# Interface edits to a minibinder against a bacterial tyrosine protein phosphatase

The target is a bacterial tyrosine protein phosphatase.

Target sequence: MPGPEFYWVDAPAPGRVAVISRPRGSLWLADDMAHLRLAGVDTLVSMLVQGELRELHLDREEHEAKQAGLSFVSLPIPDLSTPMDDAAILPGLYALRDELILGRTVVSHCRMGVGRSPLCVASLLVLLGVPAAEAWRRITVVRGRDVPDTAAQGRWVEALEGLAALG

Starting binder sequence: QKIITKEEFKRIKEEYKEKLEPISERSDEKYYEHYKKNGGGKLNPELRKILDELYDEYSKIVDEFMKIKKRYREQHPDDEDAR

Predicted structure:
Amino acid sequence: MPGPEFYWVDAPAPGRVAVISRPRGSLWLADDMAHLRLAGVDTLVSMLVQGELRELHLDREEHEAKQAGLSFVSLPIPDLSTPMDDAAILPGLYALRDELILGRTVVSHCRMGVGRSPLCVASLLVLLGVPAAEAWRRITVVRGRDVPDTAAQGRWVEALEGLAALG
Amino acid sequence: QKIITKEEFKRIKEEYKEKLEPISERSDEKYYEHYKKNGGGKLNPELRKILDELYDEYSKIVDEFMKIKKRYREQHPDDEDAR
């Protein structure tokens, strides 16, 4: 099957959200972006840091996504880590939550699809009112493996849940 | 100098994808072994060297294809599919 694989997660919003497998880059890149658009994706979120983009042949990912008609959002997080700066990432997450409320389709990828992109999707579910433990459970079911990868990632999403509950 | 037809260009692109795919798969395989074993953190120098060698091999093949693509685009400036 050509193109990235979709792991759709049930969300309490008119929009759709998924973790996807990493686009293949290089000679596949334009086709993978077109596949995402044809599948109804509005926004592609990359969790990769700059060095990973080059290493994985995705340095033109943003360009090709835009050419295919996708919005592109970069939320770089070092592998197996949490966001380094809450002030830098939170506005992006809130904007993505708002896209889901508006009925748009948002998909997130990282390198291996089991750490950072699940953290992104879990955060969006939490911002939509899903308890953190339930968000992780839904992602685990569709991914077929336990997430989060680290306790720190779990605690970060729990902290976000607490913040969102205050107001 | 020979004209590359649209059908020939499509076939050549698929041939290069077939050359690239096993290199990409091996790179992912090596990274995944590190990910499972060490939690993905700092890459040891031996693994970094392996990944760099695979990247270099991959890049050479892409460079070869890009020369063919440039020739094709010059011969078919109206073909939007060859962007």

All structures and effects reported here rest on predictions of the interface and are computed, not measured.

## The target-facing side of the first helix

With L20E, Y32W and Y35V introduced in the first trial, the predicted affinity of the binder for the target falls sharply. In the starting design, which serves as the template, L20 rests against target L27 and W28. Binder Y32 lies on target M112 and hydrogen-bonds to R145, while binder Y35 meets target L80 and V114 and hydrogen-bonds to D149. The variant cannot be placed reliably on the target. A charge on a hydrophobic patch and the removal of both tyrosine hydroxyls are all plausible costs, and the edits are dropped.

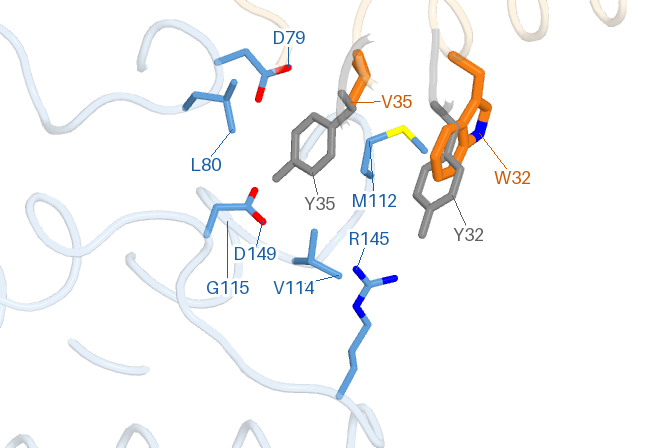
Binder edits Y35V and Y32W near target L80, M112, R145 and D149, with old side chains gray, new ones orange and target residues blue. Only one of the repeated predictions is pictured each time, with dashes for its possible hydrogen bonds; the discussion ignores those that don't recur across predictions.

The outcome of K17Q, Y32F and R48E for modelled engagement of the target is a large loss, with no dependable pose. Template K17 lies along target L27 and W28 and forms a salt bridge with D31, which neutral glutamine cannot reproduce. Phenylalanine at binder position 32 lacks the hydroxyl that reached target R145. Binder R48, on the second helix, has no stable contact in this template. Lost polar pairings may explain the result, and the template stands.

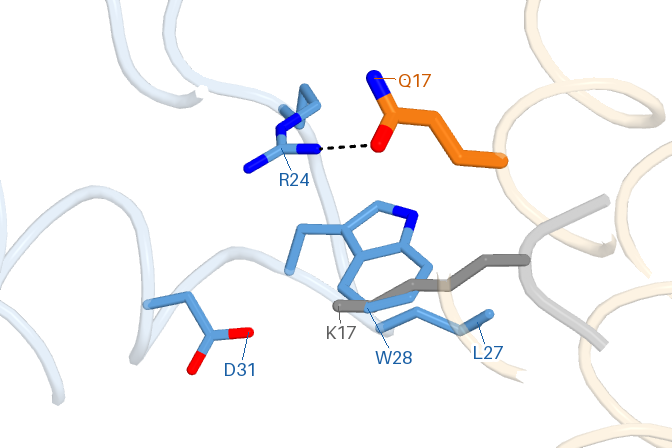
Binder edit K17Q beside target L27, W28 and D31.

For the K17R, N38F and Y58F variant, the predicted strength of binding grows. Binder R17 keeps the lysine's packing and its salt bridge to target D31, and adds a hydrogen bond to the backbone of target L27, as suits a guanidinium group with several donors. On the second helix, F58 gives up the tyrosine's hydrogen bond to target S26 but still lies against S26 and H57, and now reaches W28. Binder position 38 makes no lasting contact before or after. The gain probably arises at position 17 or 58, and all three edits enter the template.

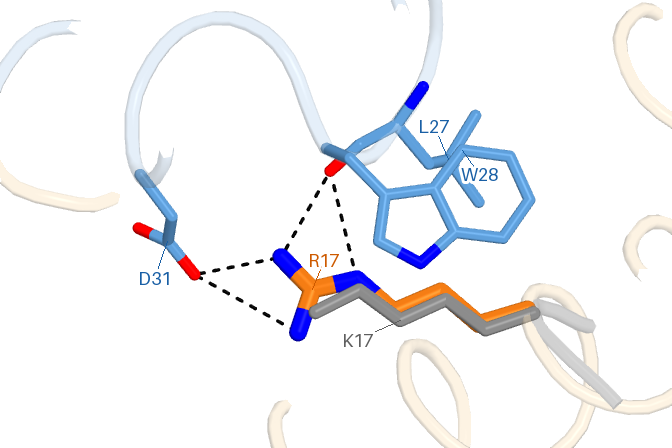
Binder edit K17R with target L27, W28 and D31.

## Polar and aromatic contacts across both helices

For L20M, D28E and Y55L, computed binding to the target is much lower, and the template is retained. Methionine replaces the branched leucine on target L27 and W28 with a more flexible chain. Glutamate lengthens the binder acid that pairs with target R22. Leucine removes the second-helix ring that lies against target R54, E55 and H57. Each edit could disturb the local fit, but without a credible pose their effects cannot be separated.

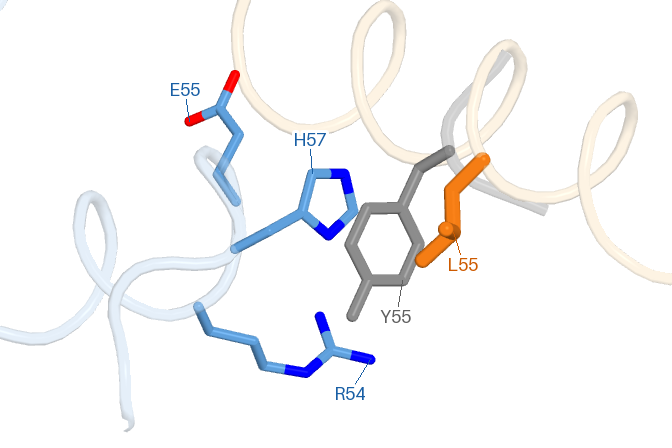
Binder edit Y55L, laid onto the earlier design's pose, near target R54, E55 and H57.

With Y35F, Y55K and F65H introduced, predicted affinity drops steeply, and the variant is set aside with its position on the target unresolved. Template Y35 now contacts target L80 and M112 and donates a hydrogen bond to D149, which phenylalanine cannot do. Lysine at binder position 55 replaces a flat ring with a positive charge near target R54. Histidine at binder position 65 offers target L27 a smaller, more polar partner. Any of these could contribute.

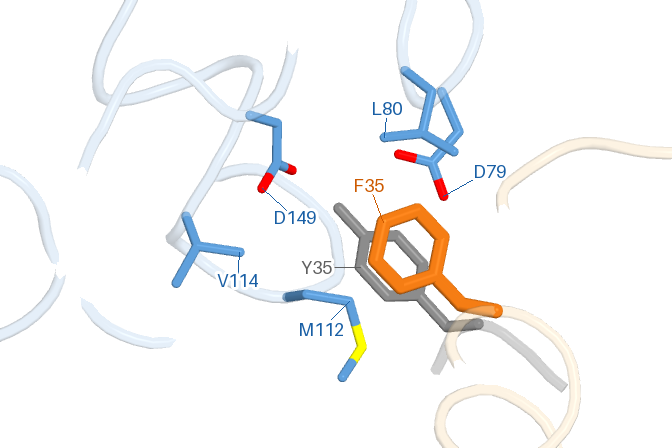
Binder edit Y35F, laid onto the earlier design's pose, near target L80, M112 and D149.

The outcome of E21D and D28E for modelled engagement is a heavy loss, so neither is kept. No reliable pose emerges, although both edits preserve charge. Template E21 only grazes target M1 and W28, whereas D28 forms the salt bridge with target R22. Since D28E appears in two severe losses, that pairing may need the shorter reach of aspartate. The edit is never tested alone, however, and aspartate at position 21 could also weaken the helix.

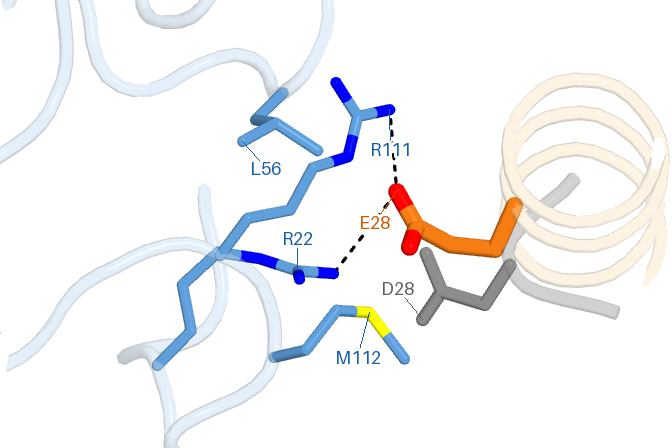
Binder edit D28E among target R22, L56, R111 and M112.

For the R17I, G40V and F65L variant, the computed strength of binding shrinks greatly, leaving the template unchanged. Isoleucine can supply neither the salt bridge from binder R17 to target D31 nor its hydrogen bond to the L27 backbone. Binder G40, a loop residue that brushes target L80, may need the backbone freedom of glycine. Leucine at binder position 65 offers target L27 less surface than phenylalanine. With the pose uncertain, the lost arginine is only the most obvious suspect.

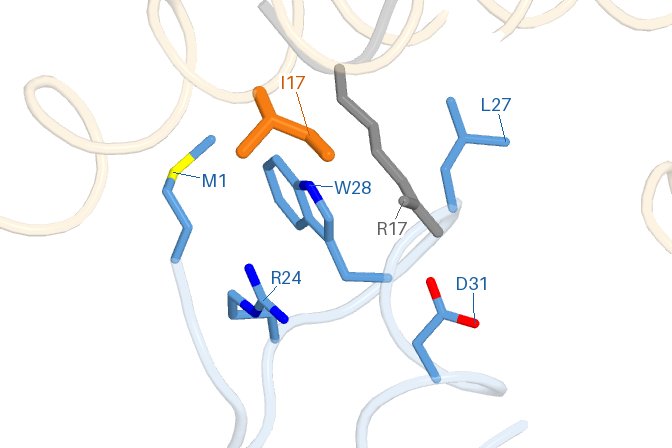
Binder edit R17I near target L27, W28 and D31.

For E21A and Y35R, predicted binding to the target is higher, and both edits are carried forward. Binder A21 settles against target W28, which the glutamate scarcely reached, and alanine also favors a helix. Binder R35 keeps the contact with target L80, gives up M112, and exchanges the tyrosine's hydrogen bond to D149 for salt bridges with both D79 and D149. A long, positive side chain suits these neighboring acids and probably explains much of the gain, though A21 may share in it.

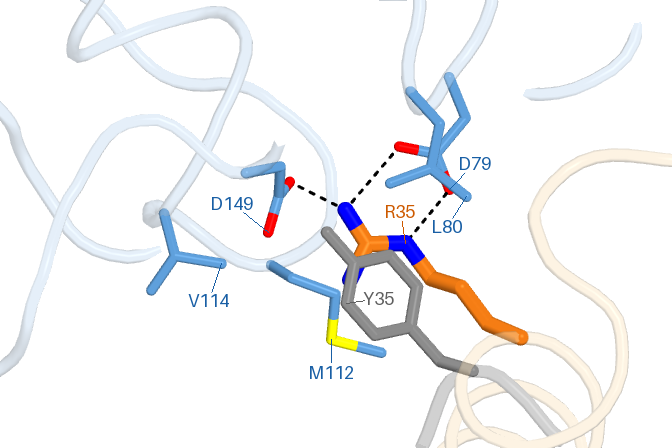
Binder edit Y35R with target D79, L80, M112 and D149.

## The second helix and the rim of the interface

With E46A and S59D introduced, modelled affinity holds about steady. Both positions lie on the binder's second helix, and neither engages the target consistently before or after the change. This is in keeping with their apparent tolerance of altered charge. The template is not replaced.

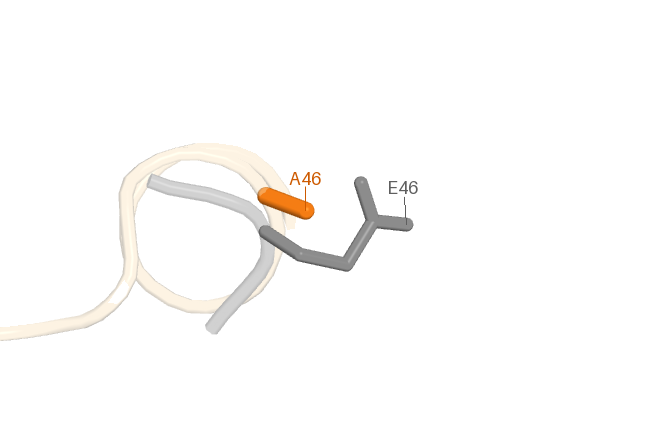
Binder edit E46A, with no target residue close enough to be drawn.

The outcome of K13L, L51M and S59D for predicted engagement is an improvement, and the variant becomes the template. On the first helix, L13 lies against target L27 as the lysine did, but offers a wholly hydrophobic surface. On the second, M51 gains a marginal contact with target R111, D59 remains out of contact, and V62 loses its contact with target L27. As S59D has just appeared in a neutral pair, the other two edits are the likelier sources, although such small contact changes explain the gain only weakly.

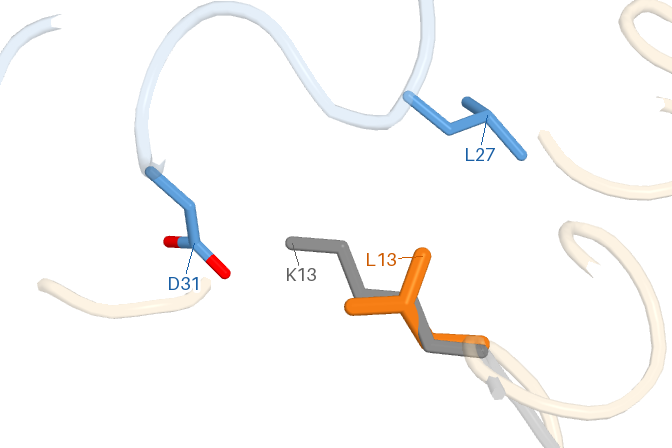
Binder edit K13L beside target L27 and D31.

## Around target D79, E55 and D149

For the S27H, Y31F and D81N variant, the computed strength of binding shrinks drastically, and no trustworthy pose is found. Template S27, on the first helix, and D81, in the terminal loop, have no regular target partners. Binder Y31 lies against target R111 and hydrogen-bonds to D79. Phenylalanine keeps the ring but cannot make that bond, which suggests that the hydroxyl matters. The template stands.

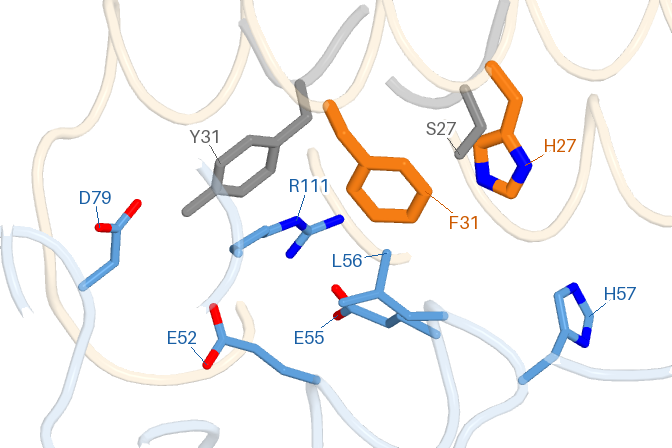
Binder edits Y31F and S27H, laid onto the earlier design's pose, near target E55, D79 and R111.

For R17K, R35Y and F58Y, which restore three starting residues, predicted binding is far lower, and the reversions are discarded. Binder K17 keeps the salt bridge to target D31 but loses the bond to the L27 backbone. Binder Y35 meets target L80, M112 and V114, but trades the salt bridges with D79 and D149 for a hydrogen bond to D149. Binder Y58 regains its bond to target S26 and leaves W28, while binder Y31 gains contact with target M112. The extra packing does not appear to compensate, which supports R17, R35 and F58 as a group.

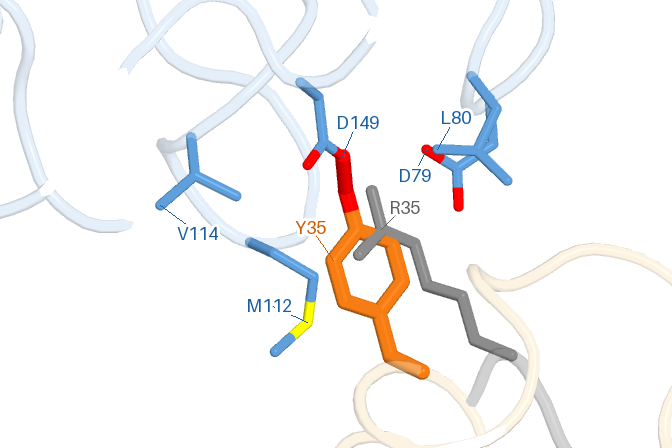
Binder edit R35Y with target D79, L80, M112, V114 and D149.

With E14A, S27H and R71Q introduced, modelled affinity is essentially unchanged, and the template stays. Alanine at binder position 14 loses the glutamate's contact with target M1. Binder H27 reaches target E55, as does binder Y55, while position 71 remains out of contact. These peripheral contacts either matter little or offset one another.

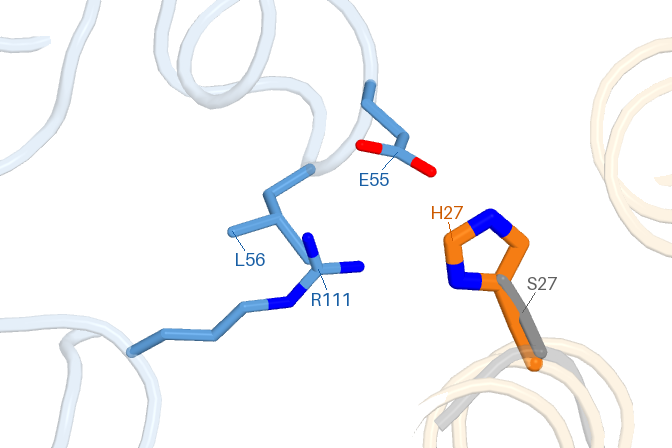
Binder edit S27H near target E55, L56 and R111.

The outcome of S27H and D81N for predicted engagement is no appreciable change, and neither is adopted. Binder H27 and Y55 again meet target E55, and N81 finds no partner. This variant differs from the earlier S27H, Y31F and D81N variant only in keeping Y31. That large loss can therefore be assigned to Y31F in this background, most plausibly through the missing hydrogen bond to target D79.

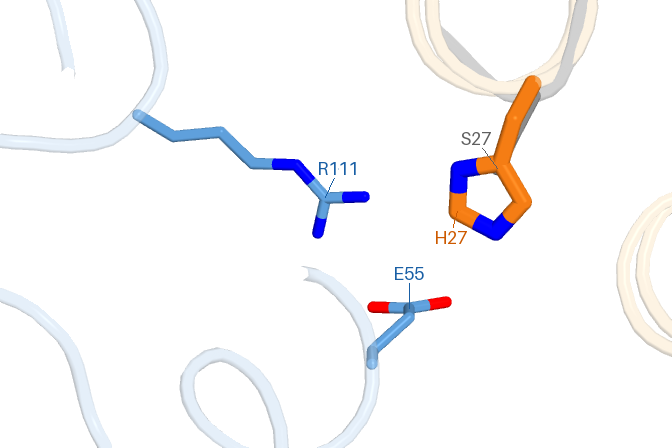
Binder edit S27H with target E55 and R111.

For the R35F, R48P and F65Y variant, the computed strength of binding shrinks, and the template is kept. Binder F35 lies against target L80 and D149 but cannot form the arginine's salt bridges. Binder R48 pairs with target E55 in this template, and proline removes that bridge and may distort the second helix. Binder Y65 preserves the contact with target L27. The changes at positions 35 and 48 thus seem the likelier causes.

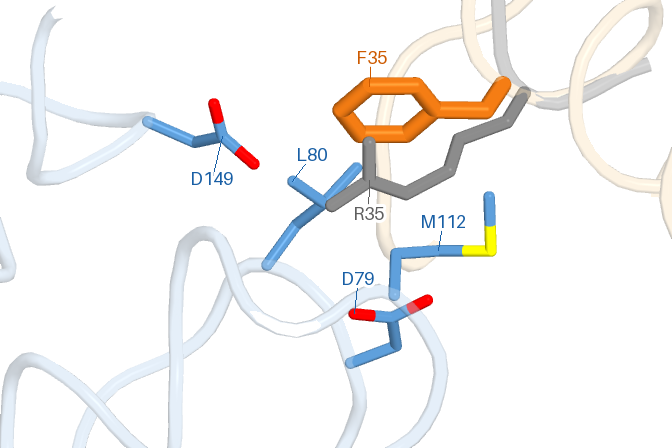
Binder edit R35F near target D79, L80, M112 and D149.

## What the target asks of a binder

The best design carries K13L, K17R, E21A, Y35R, N38F, L51M, Y58F and S59D. It is predicted to bind far better than the starting design, and its interface is modelled with confidence.

Final binder sequence: QKIITKEEFKRILEEYREKLAPISERSDEKYYEHRKKFGGGKLNPELRKIMDELYDEFDKIVDEFMKIKKRYREQHPDDEDAR

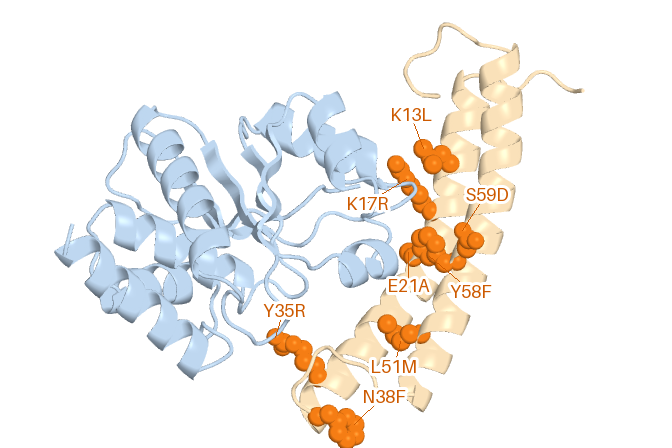
The final complex, with the target pale blue, the binder pale orange and side chains that differ from the start as orange spheres.

The predictions favor hydrophobic cover for target L27 and W28, supplied by binder L13, L20, F58 and F65. Beside that patch they favor arginine at binder position 17, which reaches both target D31 and the L27 backbone. Target D79 and D149 are best served by arginine at binder position 35, together with tyrosine at position 31, whose hydroxyl has the most direct support of any feature. Binder D28 against target R22, Y32 on M112, R48 against E55, and Y55 on R54 and H57 complete the main contacts, although the evidence for each comes from combined edits.

The predictions argue against uncharged residues at binder positions 17 and 35, removing the hydroxyl at 31, lengthening the acid at 28, replacing the ring at 55, and placing a charge at 20 or a proline at 48. Binder positions 14, 27, 46, 59, 71 and 81 appear tolerant of the edits tried, so the favored design concentrates on hydrophobic packing and well-placed partners for the target's charged residues.